User: The target is a polyketide cyclase/dehydrase/lipid transport protein from Dermacoccaceae.

Target sequence: MSPSAGADRWSHAYDPTSKVFRFSSWHLLPGDPDAFYEELHDIEAWPSWWPQVRSVEPIDDRSGYVAIRSFLPITLRLKLVALVDDSVSRTLRASLDGDLTGWSRFVVQPAGEGSLLHYDQEARVTKPGAASRFAGAARPLLVANHRSMMRTGLRALVRRAG

Starting binder: MSSAEEEFIEEAQELTDLLARGVSDAELAARAREFLRRQPGFLSPEQKAELERLVSGEEIDPEEFNFFLFGIIASQLGVEDPARVARELAA

Predicted complex (target, then binder):
């Protein structure tokens, strides 16, 4: 049995001094890069297709509150503010605040007849009482939680727009 | 970590994703039984019996099911005392 997703590359790093996690990944997706960008751009619709995105509450046309929960027994409540929203470069970058502090970015490019999606995130866990847990024994769980959320979200994205 | 271990973790994570998507209990049970059949020996007999128990009724308790899956993923990743870690993360 083969995987249903295209080829993926994953990397992550953790700086124990700053407690910053960095995630970077590349994904070959079958489908139109503009269609993927448009689906990702519509963050209010994310809860309808991305299971780990439990709710999105708009503040204005550039910001909102997002609740995220995957397999970890923790709900991350974030404020996202759009920093870059560029349909020409198909780039979406947002600041993260609340239970995570940092930023995230999607870039979707043509690749052959499909797309190459590049995801970057740099963030600290700023949920009260949680940061020391993820510095130690729970760190592999945060990495796994991130990969699970991304894998599931991108599979769903392909089903919608691929 | 080996490719087989990664696949096991990914399959367990897929069950948590199905739960989050709100699939029917019947579908979740079917997928959990398929997971039991396909896994390459990473579950203890006690863990297999517990998963069978969790999906044996007409309804699946989503909190118990998710906590079980968290536990097997955490154990496979080498986390000591997954129950304590879960309590600390939830606090």
């Amino acid at each position: 049995m083969s995987p249903s997703a295209g080829a993926d590359r994953w990397s992550h790093a953790y700086d124990p001094t700053s407690k910053v996690f960095r995630f970077s990944s590349w994904h070959l997706l079958p489908g139109d890069p503009d269609a993927f960008y448009e689906e990702l751009h519509d963050i209010e619709a994310w809860p309808s297709w991305w299971p780990q995105v439990r709710s999105v509450e708009p503040i204005d046309d550039r910001s909102g509150y997002v609740a995220i929960r995957s397999f970890l027994p923790i709900t991350l409540r974030l404020k996202l503010v759009a920093l870059v929203d560029d349909s020409v470069s198909r780039t979406l970058r947002a600041s993260l605040d609340g239970d995570l502090t940092g930023w995230s970015r999607f870039v979707v490019q043509p690749a052959g007849e499909g797309s190459l999606l590049h995801y970057d995130q740099e963030a600290r866990v700023t949920k009260p009482g949680a940061a020391s847990r993820f510095a130690g024994a729970a760190r592999p769980l945060l990495v796994a939680n991130h990969r699970s959320m991304m894998r599931t979200g991108l599979r769903a994205l392909v089903r919608r727009a691929g | 970590m080996s490719s087989a271990e990664e696949e096991f973790i990914e399959e367990a994570q897929e069950l948590t994703d199905l739960l989050a998507r709100g699939v029917s209990d019947a579908e979740l049970a079917a997928r959990a039984r398929e997971f039991l059949r396909r896994q390459p020996g990473f579950l203890s007999p006690e863990q297999k019996a517990e998963l069978e128990r969790l999906v044996s009724g007409e309804e699946i308790d989503p909190e118990e099911f998710n906590f079980f899956l968290f536990g097997i993923i955490a154990s496979q990743l080498g986390v000591e005392d997954p129950a304590r870690v879960a309590r600390e993360l939830a606090a």

Expert: All structures and binding effects here are computed predictions, not measurements.

User: Does the binder edit L77Q favour or disfavour binding?

Expert: It is predicted to disfavour binding strongly. Leu77, in the binder's helix 4, rests against the target's Pro140 and Leu141, whereas the glutamine variant finds no reliable binding position. A polar amide probably suits this nonpolar patch poorly. The starting design remains the template for further edits.

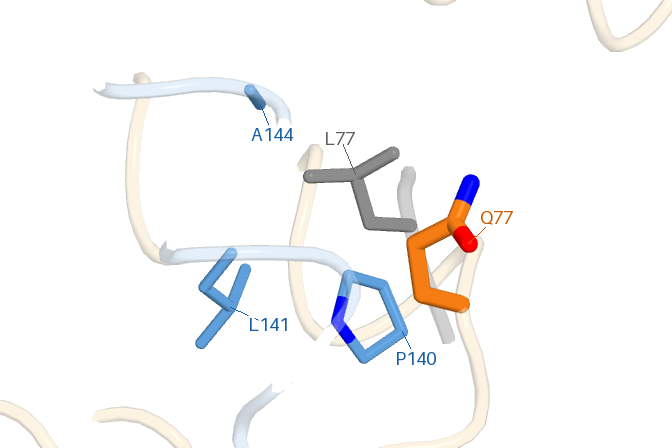
L77Q near target Pro140, Leu141 and Ala144, with the old side chain gray, the new one orange and target residues blue. Each close-up shows one of several predicted models, with close polar atoms joined by dashes; the text counts only contacts that most of the models share.

User: Would the A20H variant hurt the binder's grip?

Expert: No, it should improve it. Ala20, in helix 1, only grazes the target's Pro51 and Arg54. Histidine lies against target Arg69 and makes backbone hydrogen bonds with Arg54 and Ser70, so its longer, polar side chain seems to reach partners that alanine cannot. A20H joins the template.

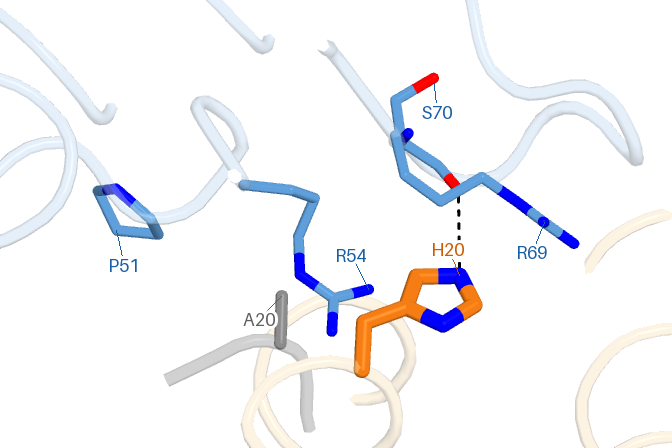
A20H with target Pro51, Arg54, Arg69 and Ser70.

User: Can you tell me whether L89K improves or worsens binding?

Expert: It worsens predicted binding sharply. Leu89, in helix 5, nestles against the target's Pro73 and Phe134, and with lysine the complex becomes uncertain. A charge is probably unwelcome between these nonpolar rings, especially near target Arg133. Leucine stays.

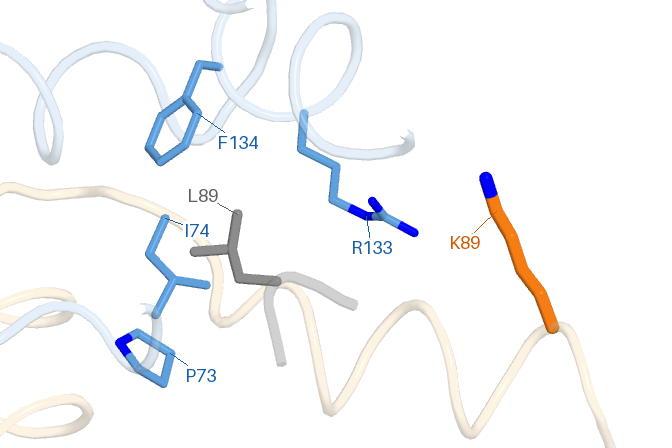
L89K overlaid on the template's pose, near target Pro73, Ile74, Arg133 and Phe134.

User: Does E88Y hurt binding?

Expert: Yes, badly, in the prediction. Glu88, in helix 5, forms a salt bridge with the target's Arg133, while the tyrosine variant has no dependable placement. Either the lost charge or the added bulk could be responsible. The edit is dropped.

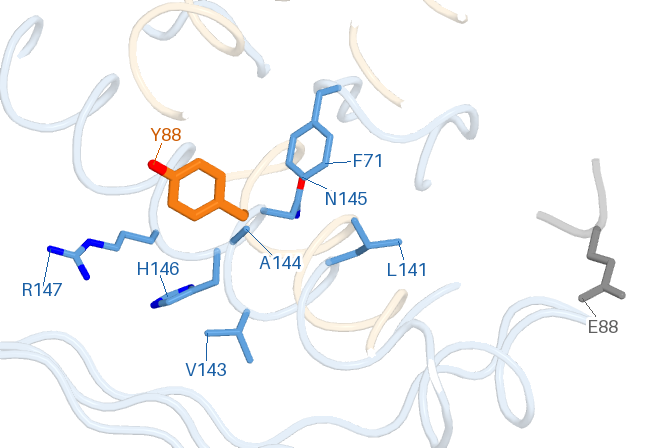
E88Y overlaid on the template's pose, with target Phe71, Leu141 and Val143 to Arg147.

User: Do E10Q and E88Y together undermine what the template does well?

Expert: Yes, they are expected to undermine it severely. Glu10, in helix 1, pairs with the target's Arg151 and Arg155, and Glu88 with Arg133. Both replacements are uncharged, and no convincing complex emerges. Since E88Y does that alone, the effect of E10Q is unknown. Neither is kept.

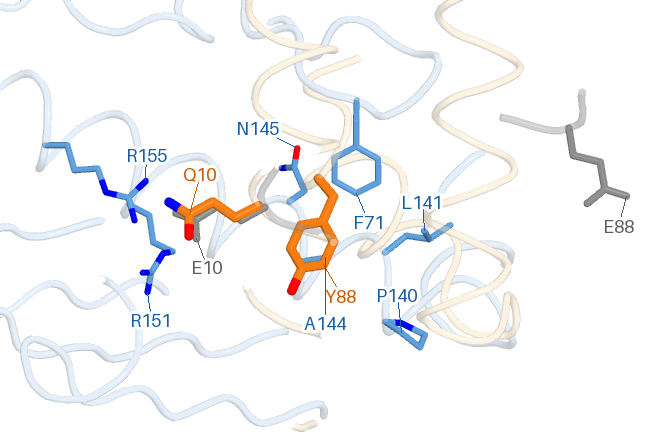
E10Q and E88Y overlaid on the template's pose, with target Phe71, Leu141, Arg151 and Arg155.

User: Comment on whether E6K favours or disfavours binding.

Expert: It disfavours modelled binding. Glu6, in helix 1, just brushes the target's Arg147, and lysine makes no lasting contact. So small a change in contacts explains little, but a positive charge may be repelled by this arginine-rich face. Glutamate stays.

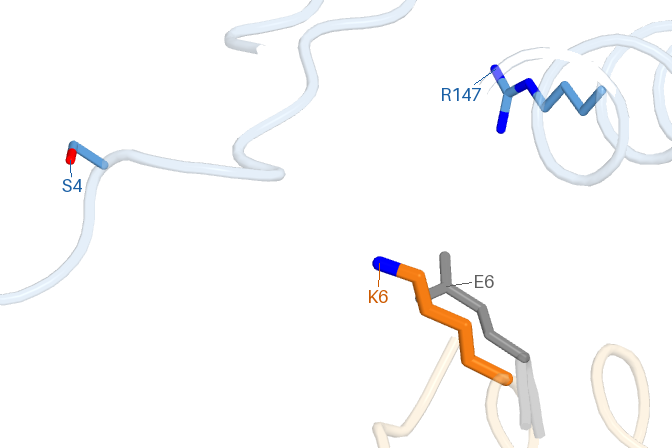
E6K with target Ser4 and Arg147.

User: Would I73V loosen the binder's grip?

Expert: No, it is predicted to tighten it. Isoleucine and valine at this helix 4 position both touch the target's Phe71, and binder Gln13 loses a hydrogen bond to the backbone of target Ala144. The contacts don't explain the gain, though the smaller side chain may fit more easily. I73V is carried forward.

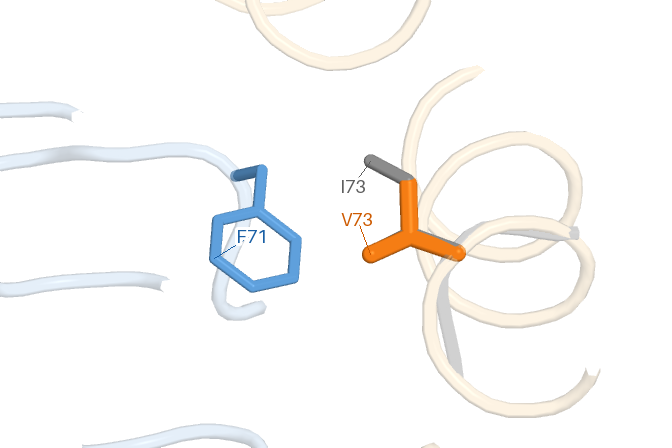
I73V with target Phe71.

User: Does D17N improve or worsen binding?

Expert: Neither; the prediction looks neutral. Asp17, in helix 1, touches the target's Pro51 and Gln52 and hydrogen-bonds to the latter. Asparagine keeps the contacts without that bond, while binder Gln13 regains its bond to target Ala144. The charge appears dispensable, and the template is unchanged.

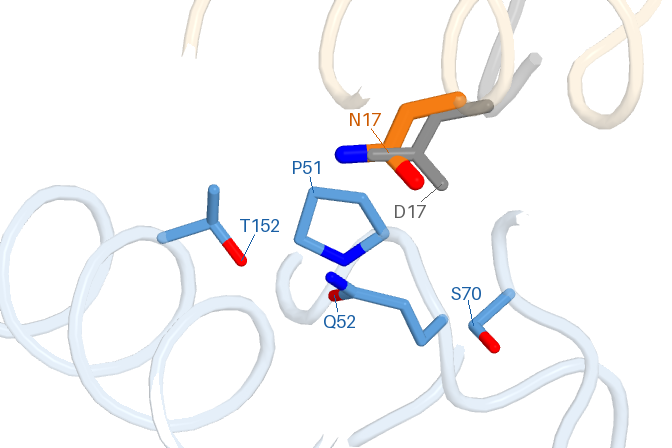
D17N with target Pro51, Gln52, Ser70 and Thr152.

User: Does combining A86D with E88D hurt binding?

Expert: Yes, the computed loss is large. In helix 5, Ala86 skims the target's Pro73 and Glu88 pairs with Arg133. With two aspartates, the binder has no well-defined position. A charge beside the proline or a shorter reach toward the arginine could matter, but the edits can't be separated. Both are discarded.

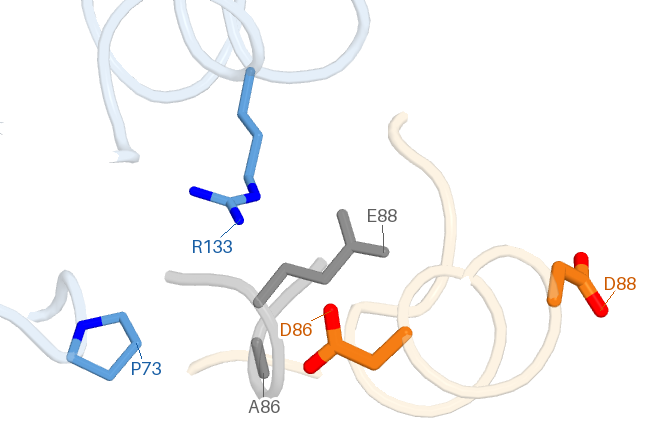
A86D and E88D overlaid on the template's pose, near target Pro73 and Arg133.

User: Does the H20E and V73F variant undermine the template?

Expert: Yes, predicted binding falls steeply. Binder His20 hydrogen-bonds to the target's Arg69 and the backbone of Ser70, and binder Val73 meets target Phe71. The variant docks unreliably. Glutamate may not replace the histidine's interactions, or phenylalanine may crowd the site; neither can be singled out. The template stands.

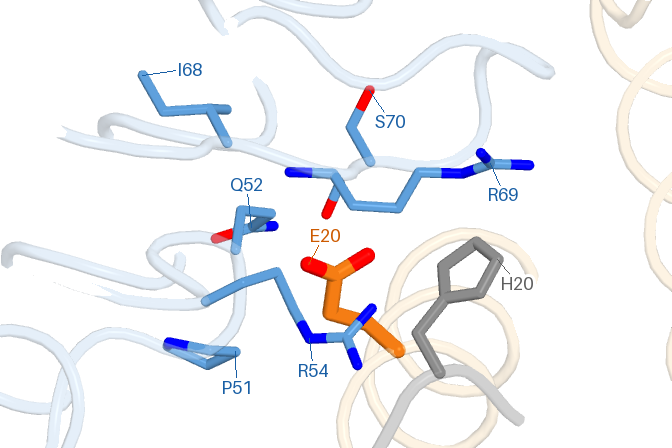
H20E overlaid on the template's pose, near target Arg54, Arg69 and Ser70.

User: Do E10D and D17N together favour or disfavour binding?

Expert: They are predicted to favour it. In the current template, Glu10 has only a glancing contact with the target's Arg151. Aspartate forms salt bridges with Arg151 and Arg155, hydrogen-bonds to Ser148 and touches Thr152. Binder Asn17 stays against target Pro51 but lets go of Gln52. Because D17N alone is neutral, the shorter acid at position 10 probably drives the gain, though it may need its partner. Both enter the template.

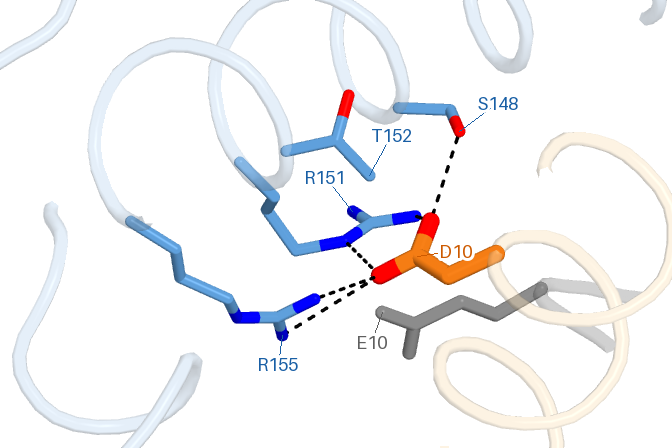
E10D with target Ser148, Arg151, Thr152 and Arg155.

User: Would E88Y hurt the grip of this updated template?

Expert: Yes, it should weaken it greatly. Binder Glu88 now leans on the target's Phe134 without the Arg133 salt bridge, yet tyrosine again leaves the complex unresolved. That points toward bulk more than lost charge. It is left out.

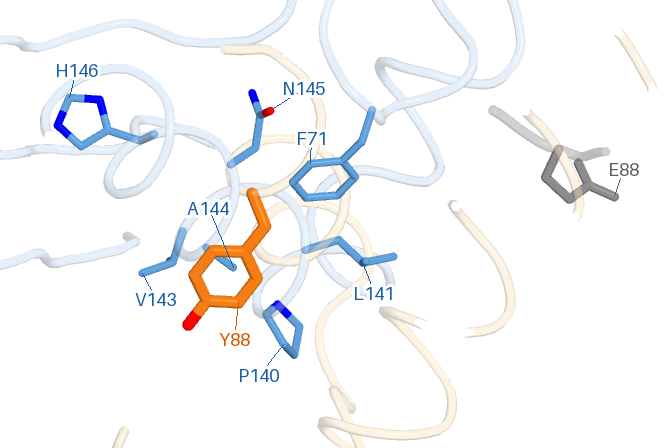
E88Y overlaid on the template's pose, with target Phe71, Pro140, Leu141 and Val143 to His146.

User: Can you tell me whether Q13F improves or worsens binding?

Expert: It worsens it markedly in the model. Gln13, in helix 1, contacts the target's Gln52, Ser70 and Phe71 and hydrogen-bonds to the Phe71 backbone. Phenylalanine sits against target Phe71, Ala144 and Ser148 but cannot make that bond. Binder Glu6 also loses its salt bridge to target Arg151, and binder Asp10 its bond to Ser148. The site seems to need a polar side chain, so glutamine stays.

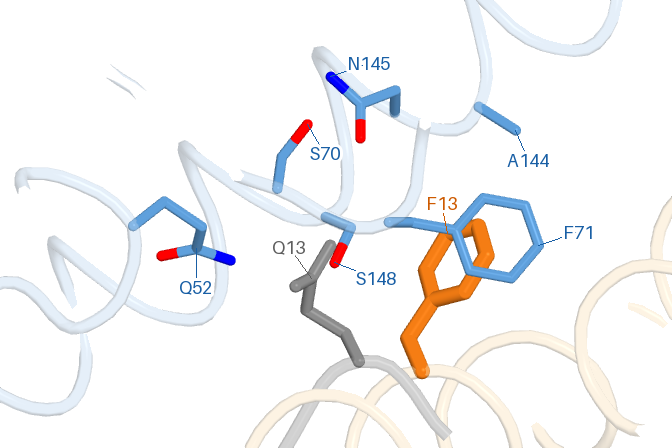
Q13F with target Gln52, Ser70, Phe71, Ala144, Asn145 and Ser148.

User: Does V73Y hurt binding?

Expert: Yes, a large loss is predicted. Tyrosine touches the target's Phe71 as valine does, but binder Phe70 loses contact with that ring, and binder Ala74 with target Leu141. Given that valine also beats isoleucine, space here is probably tight. Valine stays.

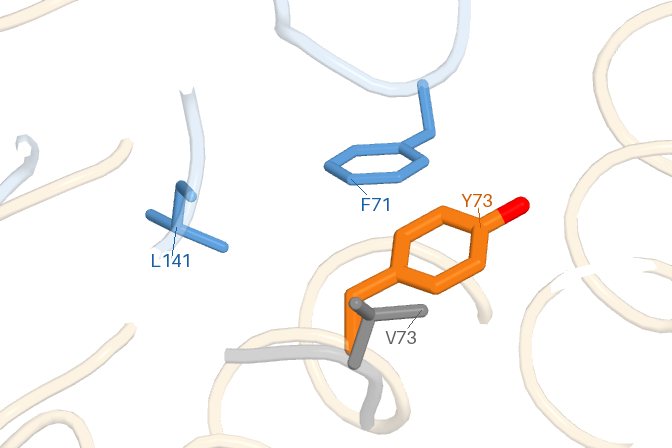
V73Y with target Phe71 and Leu141.

User: Does E88A undermine the template?

Expert: No, it is expected to keep pace. Alanine touches the target's Phe134 just as glutamate does. This suggests that the charge is optional and that tyrosine's trouble is its size. With no gain, the template keeps Glu88.

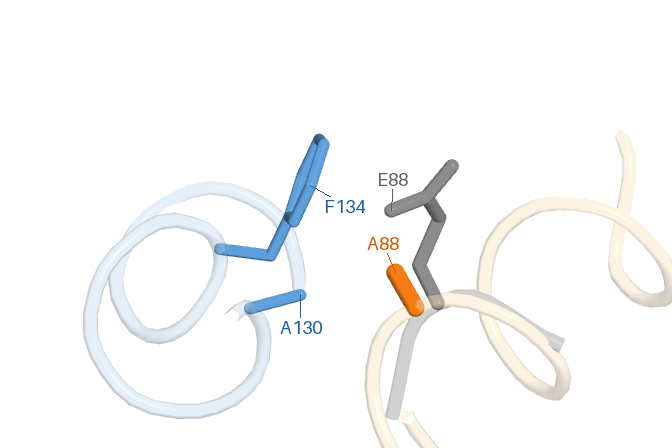
E88A with target Ala130 and Phe134.

User: Comment on whether V85L favours or disfavours binding.

Expert: It favours predicted binding. Val85, in helix 5, hardly reaches the target's Ala138 and Leu141. Leucine settles against Arg133 and Ala138, probably filling a gap with its extra length. Binder Glu88 also recovers its salt bridge to target Arg133, and binder Asn66 its hydrogen bond to the target's Phe71 backbone. V85L is adopted.

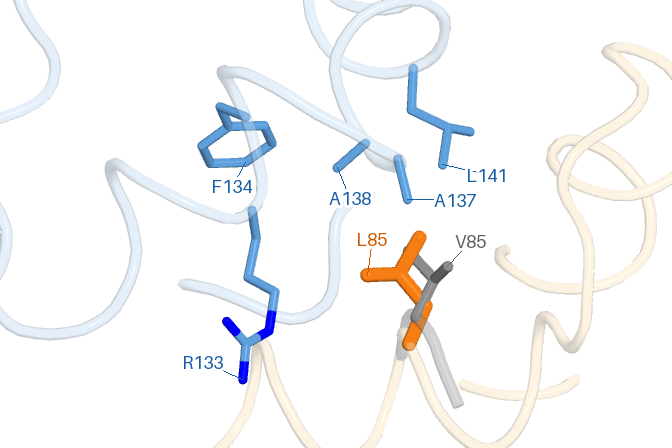
V85L with target Arg133, Phe134, Ala137, Ala138 and Leu141.

User: Would A74Y hurt the binder's grip?

Expert: Yes, it should weaken it considerably. Both side chains at this helix 4 position touch the target's Leu141. With tyrosine, however, binder Gln13 loses hydrogen bonds to target Asn145 and Ser148, and binder Leu85 leaves target Arg133. The large ring may wedge the surfaces apart, so alanine stays.

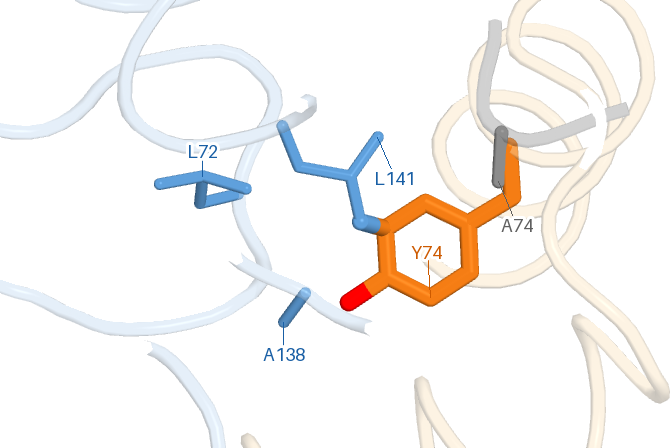
A74Y with target Leu72, Ala138 and Leu141.

User: Which design comes out best?

Expert: The template carrying E10D, D17N, A20H, I73V and V85L. It is predicted to bind far better than the starting design, with a confidently modelled interface.

Final binder: MSSAEEEFIDEAQELTNLLHRGVSDAELAARAREFLRRQPGFLSPEQKAELERLVSGEEIDPEEFNFFLFGIVASQLGVEDPARLARELAA

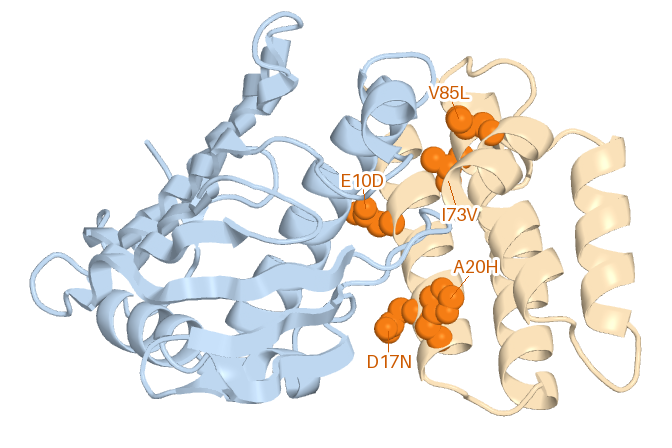
The final complex, with the target pale blue, the binder pale orange and the changed side chains as orange spheres.

User: What does this target want from a binder?

Expert: The predictions favour a largely polar helix 1 beside nonpolar helices 4 and 5. On helix 1, acidic Glu6 and Asp10 meet the target's Arg151, Gln13 hydrogen-bonds to target Phe71, Asn145 and Ser148, and His20 reaches target Arg69. Position 17 accepts aspartate or asparagine.

On the nonpolar side, the binder's Phe70 and leucines at 77, 85 and 89 cover the target's Pro73, Arg133, Phe134, Ala138, Pro140 and Leu141. Small side chains are favoured at binder positions 73 and 74, facing target Phe71 and Leu141, while 88 takes glutamate or alanine.

The predictions argue against lysine at binder positions 6 and 89, glutamine at 77, and aromatic rings at 13, 73, 74 and 88. Extra size appears to pay where the original side chain falls short of the target, as at 20 and 85.